Side-chain changes in a minibinder against S-adenosylmethionine decarboxylase

The starting design was a helical minibinder of 90 residues. It sat with its third and fourth helices against helices and loops of the target, a bacterial S-adenosylmethionine decarboxylase proenzyme.

The target sequence: MTKALGKHLIAELWVREPHLLNDLELVRDTLLAASKCGGFTVLDLSSHTFSPHGVTAVVLLSESHMSIHTWPEHGYAAVDIFTCGGSPRKALEEIERRLDVDRMEVRELDRGLLGQAPARPPHSDRDRRVDLSRAV

The starting design: GMEELKEKAVKVLREVLRKAREEGSESPEHLKGEKRLEELIEEVKKEEDPEKILKLIREGMRITDEILPEDKESVDALTELIKQVHRASQ

Structure prediction before any mutation:
């Protein structure tokens, strides 16, 4: 029984070698490998390098997305994995291996808790417009 | 130095190639990966630019991911070499 529409892993990564976090191609390859390990289907990958350092990369997945933001100067990266399928933990484990992570803190959130939502409006249906009324 | 790191990279890539051949897959993707690994080994030997050496090692990792997806040991070894090339190029 599915009780949530998706899982969101929010991970704090500290790496042993900060220079890896400024290697754009390594970061891109890491997300692609992680997607494979997680059983995800990659639709698109966008990335950008910042001056003087830092990489942001976002993978669009059939199962939602993954993102990473790096701060090489702090040896730190922020990783988001939001998926409706596959194994986001396996994807995170591959990121951990390839970036040589020293310490990682992970929080896992269920998203789309439809059975745990506030009491349904008296005439609510499965109309997604109701959910969009909270869009900020 | 860099020559020692190149020798280590060649050694890891040769081991990946050996493992790939041992599987004996005849899929076009697998055979293409084997051929590219042979080329990569020779390119690493000749390359002097650390940034290009990094690109070659990363390509080796991508091929390993494609044709030996369970070979985490080789990926770990290549990751370590990427770290060391970064240090040596500072």

The binder's basic side chains paired with the target's Glu17, Asp23, Asp29, Glu94 and Asp100, while its aspartates met the target's Arg97 and Arg98. Target Leu20 and Leu26 offered nonpolar surface among these charges. Every structure and effect described here was computed, and none was measured.

1. The first mutant carried glutamine in place of Asp65, glutamate in place of Lys72 and tyrosine in place of Gln90. Asp65 had paired with target Arg98, Lys72 had engaged target Glu94 and Arg97, and Gln90 had rested on target His19. The prediction was that this mutant should bind less avidly than the starting design. No reliable binding arrangement emerged, perhaps because two salt bridges were removed, though the changes were not tested separately.

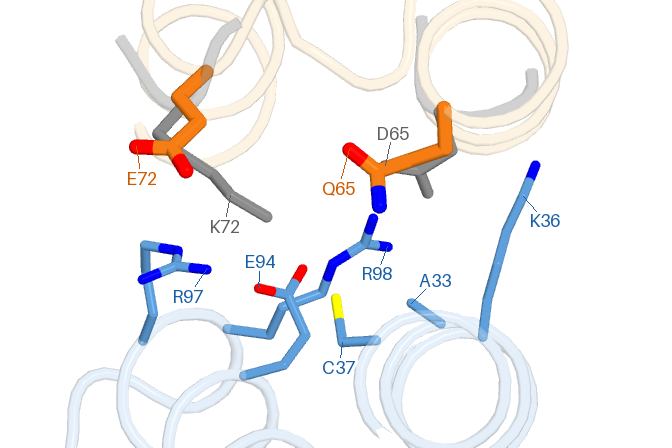
Glutamine in place of Asp65 and glutamate in place of Lys72 near target Glu94, Arg97 and Arg98, with old side chains gray, new ones orange and target residues blue. Throughout, dashed lines are the polar contacts of just the one model drawn; the discussion ignores those that don't recur across predictions.

2. Next came glutamate in place of Thr79, which lay on helix 4 against target Arg98. This mutant was predicted to be affinity-lowering, and its placement was uncertain. An acid beside arginine might have seemed attractive, but the site probably called for close packing more than charge.

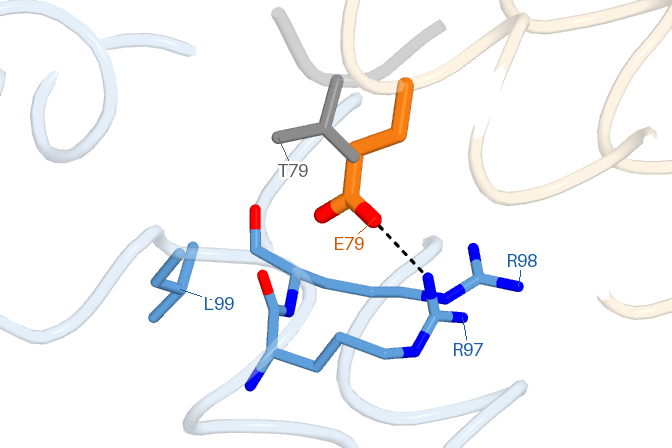
Glutamate in place of Thr79, near target Arg97, Arg98 and Leu99.

3. This mutant had leucine in place of Arg62, threonine in place of Asp76 and valine in place of Arg87. The old residues had formed salt bridges with target Asp29, Arg97 and Glu17, respectively. In silico, affinity declined relative to the working design, still the original. The interface was poorly defined, plausibly because none of the replacements could pair by charge.

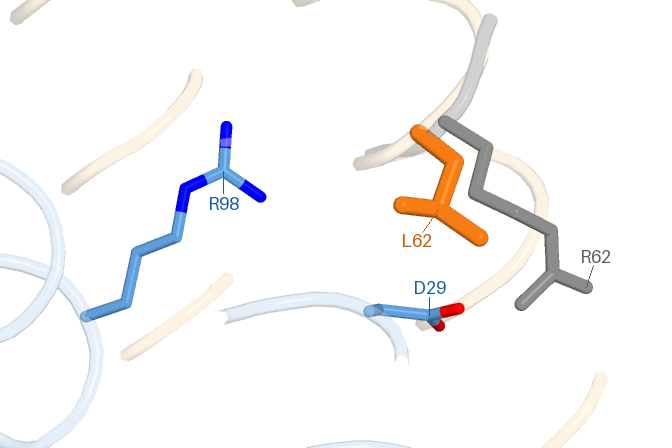
Leucine in place of Arg62, overlaid on the earlier pose near target Asp29 and Arg98.

4. Glycine went in place of Arg58, a helix 3 residue that paired with target Asp23 and leaned on target Glu25 and Leu26. Bearing this change, the binder was expected to bind less strongly. It found no dependable position, and glycine may have both emptied the site and loosened the helix.

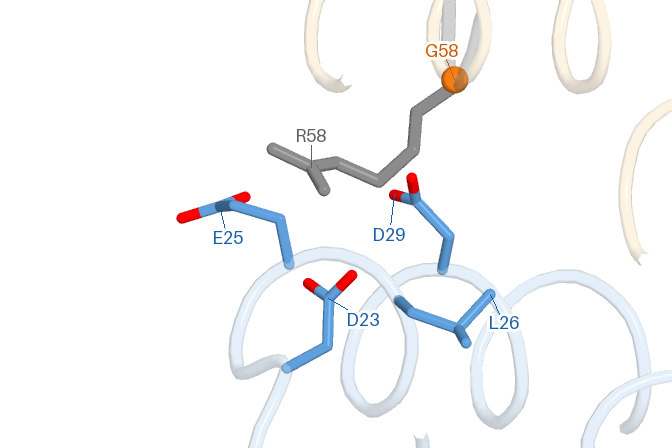
Glycine in place of Arg58, overlaid on the earlier pose near target Asp23, Glu25 and Leu26.

5. Methionine in place of Arg58 came with alanine in place of Met61 and lysine in place of Arg87. The originals had touched target Asp23, Arg98 and Glu17, respectively. Against the working design, the trio was predicted to lose on binding. Its contacts could not be assigned. Losing a polar partner for target Asp23 was one possible cause.

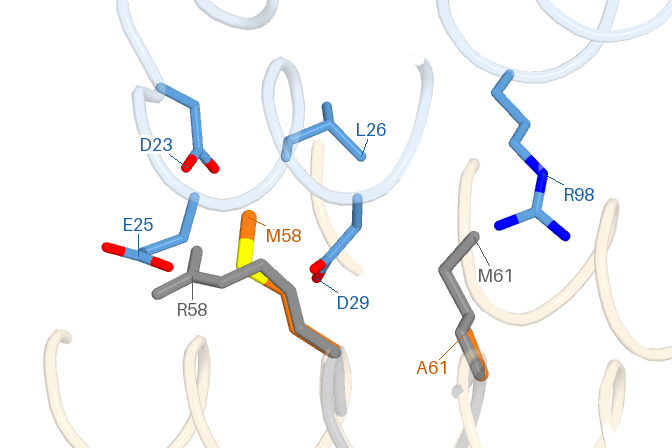
Methionine in place of Arg58 and alanine in place of Met61, overlaid on the earlier pose near target Asp23, Leu26 and Arg98.

6. Histidine went in place of Arg58, the partner of target Asp23. What this produced was tighter predicted binding, and the mutant became the working design. His58 hydrogen-bonded to that aspartate and still lay against target Glu25 and Leu26, while binder Arg62 gained a salt bridge to Glu25. The binder's Met61 and Ile82 lost packing, and its Lys72 lost a backbone hydrogen bond. A compact polar ring apparently served here without needing a salt bridge.

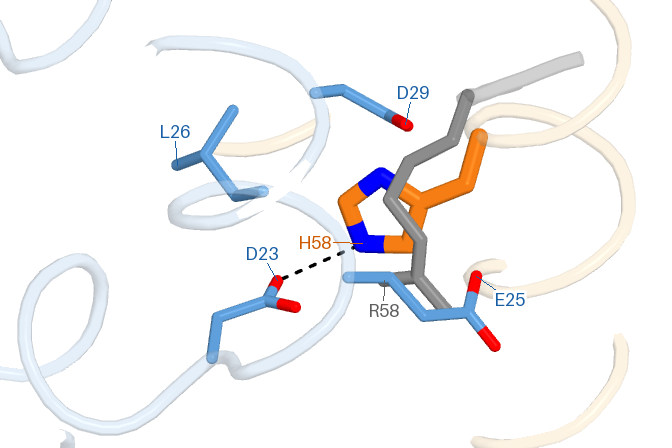
Histidine in place of Arg58, near target Asp23, Glu25 and Leu26.

7. Alanine went in place of Ile82, on helix 4, which only grazed target Leu20, Asp23 and Leu26. By prediction, this mutant should bind far less avidly than the working design. No trustworthy complex emerged. Such light contacts hardly explained so large an effect, though isoleucine may have filled space beside the leucines.

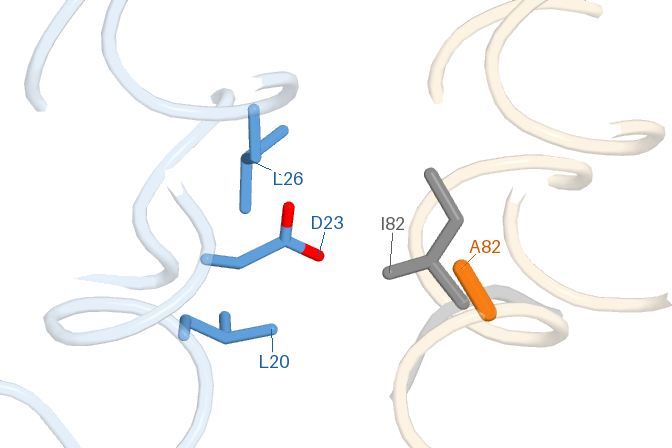
Alanine in place of Ile82, overlaid on the earlier pose near target Leu20, Asp23 and Leu26.

8. This mutant combined arginine in place of Lys46 with isoleucine in place of both Met61 and Thr79. Lys46 had no lasting target contact, Met61 brushed target Arg98, and Thr79 pressed against it. The combination was predicted to be affinity-enhancing, and all three changes were kept. Ile79 lay against target Arg98, Ile61 only brushed it, and Arg46 stayed unengaged. Binder Lys55 gained a salt bridge to target Glu25, while binder His86 lost packing against target Asp23. Isoleucine at 79 may have suited the arginine's hydrocarbon stem, but its contribution was not isolated.

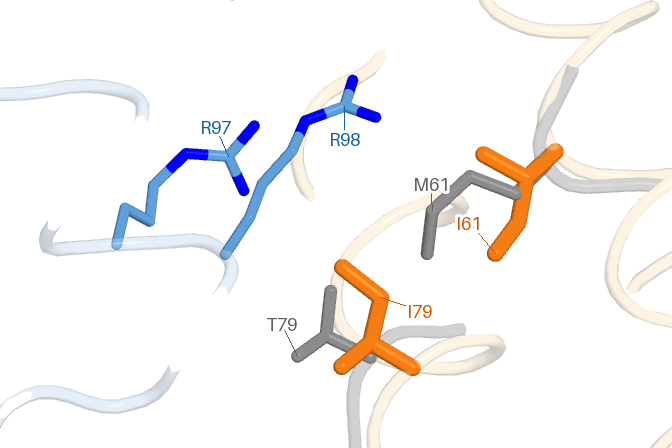
Isoleucine in place of Thr79 and Met61, near target Arg97 and Arg98.

9. Arginine went in place of both Ile61 and Ile82, with glutamate in place of Val75. Ile61 and Val75 had skimmed target Arg98, and Ile82 had skimmed target Leu20 and Asp23. In silico, affinity declined steeply relative to the working design, with no settled placement. Charges were probably hard to accommodate along this nonpolar strip of the binder.

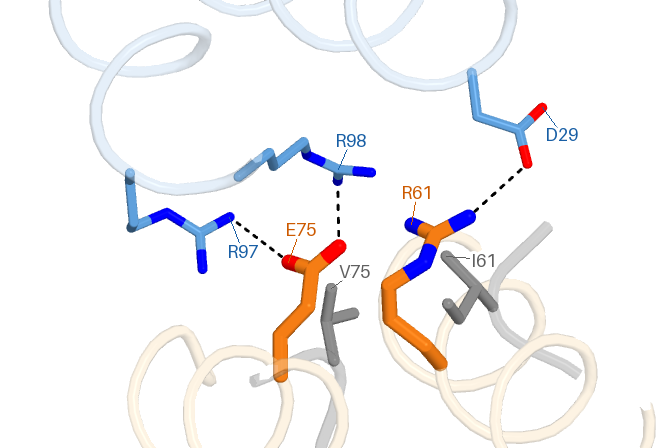
Glutamate in place of Val75 and arginine in place of Ile61, near target Asp29, Arg97 and Arg98.

10. Tyrosine went in place of Ile79, which rested on target Arg98. Bearing this change, the binder was expected to bind much less strongly. Its contacts were uncertain, but the ring may have been too bulky for a site that accepted threonine and isoleucine, both compact and branched.

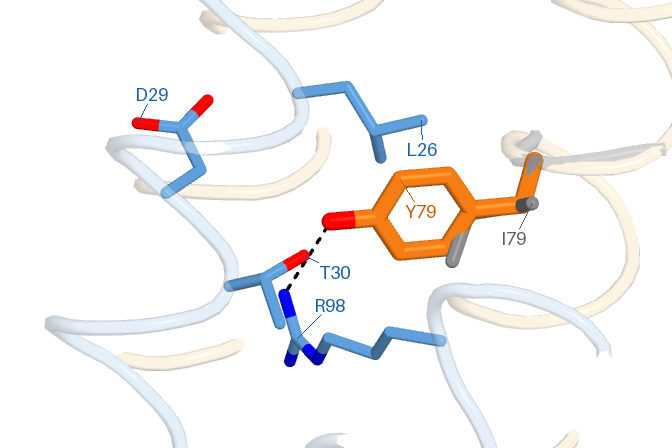
Tyrosine in place of Ile79, near target Leu26, Asp29 and Arg98.

11. Next came histidine in place of Arg62, glutamine in place of Lys72 and glutamate in place of Val75. Arg62 had bridged target Glu25 and Asp29, Lys72 had paired with target Glu94, and Val75 had grazed target Arg97 and Arg98. Against the working design, this mutant was predicted to lose heavily on binding. It could not be placed reliably, possibly owing to lost salt bridges, the new acid, or both.

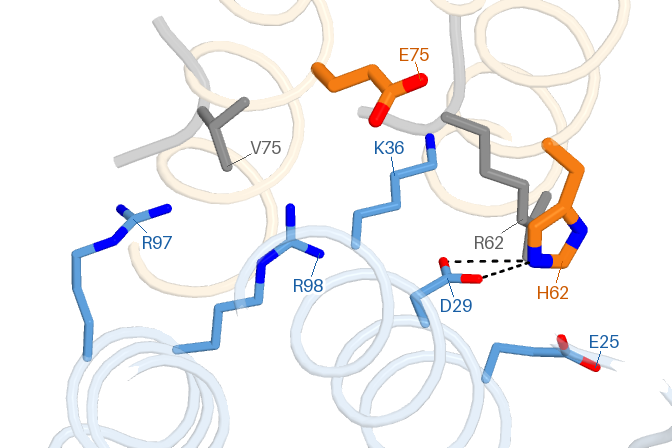
Histidine in place of Arg62 and glutamate in place of Val75, near target Glu25, Asp29, Arg97 and Arg98.

12. Tyrosine went in place of His86, which lay late in helix 4, touching target His19 and hydrogen-bonding to target Asp23. What this produced was tighter computed binding, so it joined the working design. Tyr86 kept both interactions and added packing against the aspartate, suggesting that the larger ring covered this patch better. Binder Ile79 and Gln90 settled against target Leu26 and His19, respectively, while binder Lys55 lost its salt bridge.

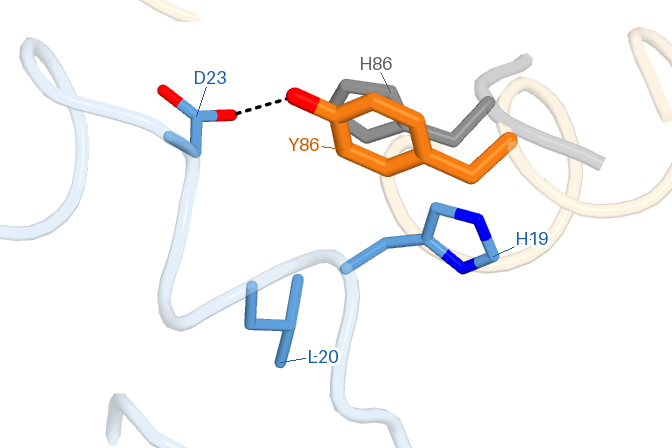
Tyrosine in place of His86, near target His19, Leu20 and Asp23.

13. Tyrosine then went in place of Asp76, the helix 4 partner of target Arg97. The expectation from modelling was that this mutant should bind far less avidly than the working design. No clear interface remained, suggesting that an uncharged ring could not stand in for the salt bridge.

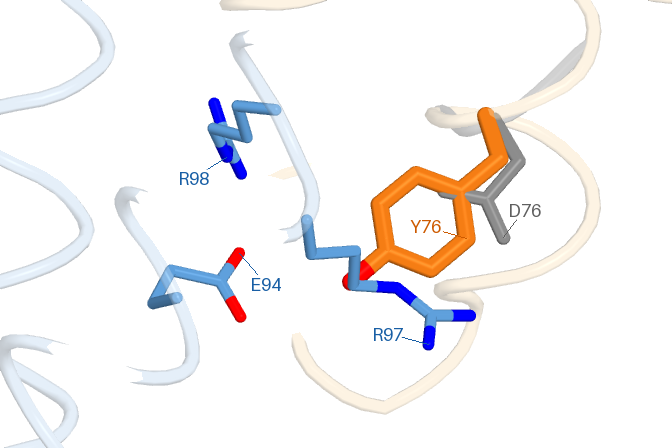
Tyrosine in place of Asp76, overlaid on the earlier pose near target Glu94, Arg97 and Arg98.

14. This mutant had glutamate in place of Arg14, leucine in place of His58 and glutamine in place of Tyr86. Arg14 had no regular target partner, while the other two hydrogen-bonded to target Asp23. The set was predicted to be sharply affinity-lowering, and its position was unresolved. Replacing both rings around that aspartate was a plausible cause.

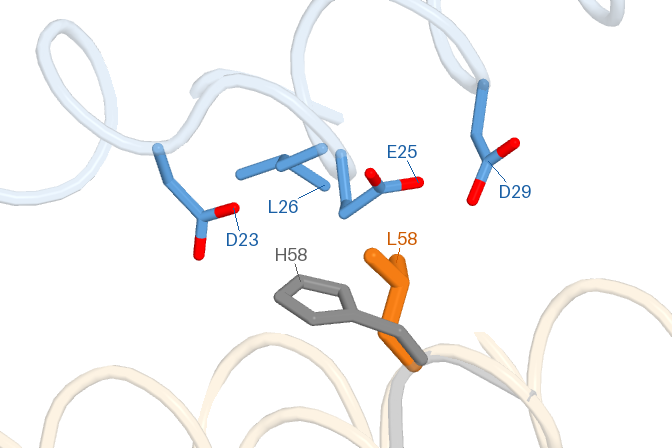
Leucine in place of His58, overlaid on the earlier pose near target Asp23, Glu25 and Leu26.

15. Glutamate went in place of Lys32, on helix 2, which made no consistent target contact. In silico, affinity was on par with the working design, and the change was not kept. The glutamate was equally unengaged, which probably explained why reversing the charge mattered so little.

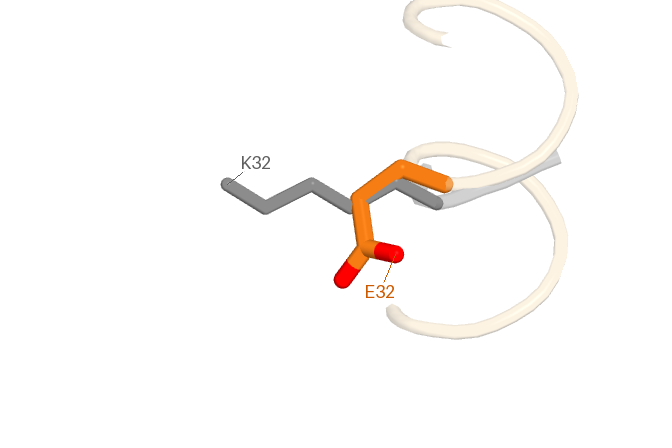
Glutamate in place of Lys32, with no target residue close enough to draw.

16. Isoleucine went in place of both Val16 and Thr64, with phenylalanine in place of Ile57. None of these residues, on helices 1 and 3, had held a target contact. Bearing these changes, the binder was predicted to bind more strongly, and all were kept. The new residues made no lasting target contact either, although binder Val75 gained packing against target Arg98 and binder Ile79 lost it against target Leu26. The contacts did not explain the gain, and better packing within the binder was only a possibility.

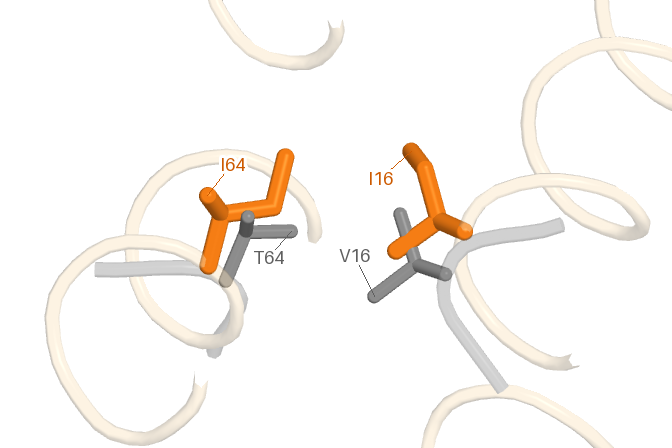
Isoleucine in place of Val16 and Thr64, with no target residue close enough to draw.

That last mutant was the best overall, with a confidently modelled interface and far better predicted binding than the start. It carried Ile16, Arg46, Phe57, His58, Ile61, Ile64, Ile79 and Tyr86.

The final design: GMEELKEKAVKVLREILRKAREEGSESPEHLKGEKRLEELIEEVKREEDPEKILKLFHEGIRIIDEILPEDKESVDALIELIKQVYRASQ

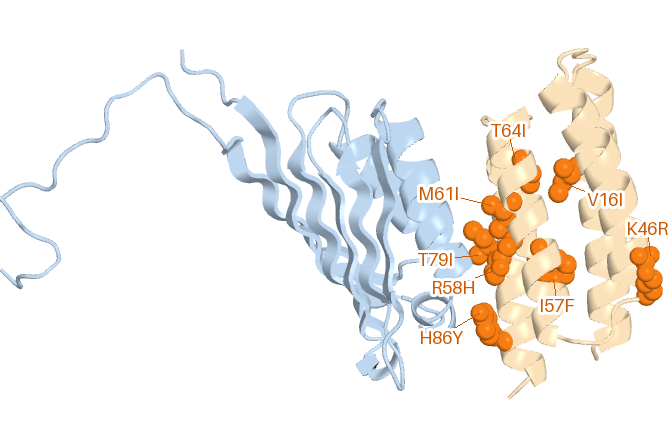
The whole final complex, with the target pale blue, the binder pale orange and side chains that differ from the start as orange spheres.

For this target, the predictions favored hydrogen-bonding rings around its Asp23, namely histidine at binder position 58 and tyrosine at 86. They also favored complementary charges, with binder Arg62 facing target Glu25 and Asp29, and binder Asp65, Lys72, Asp76, Lys83 and Arg87 facing target Arg98, Glu94, Arg97, Asp100 and Glu17, respectively. Of these charged positions, only 76 was changed alone, and 83 was never changed. Compact nonpolar side chains were preferred at binder positions 75 and 79, against target Arg98, as was isoleucine at 82 despite its light contact. The predictions argued against removing salt bridges without a compensating contact, putting glycine at 58, shrinking 82, crowding 79 with tyrosine or adding charge to the nonpolar strip.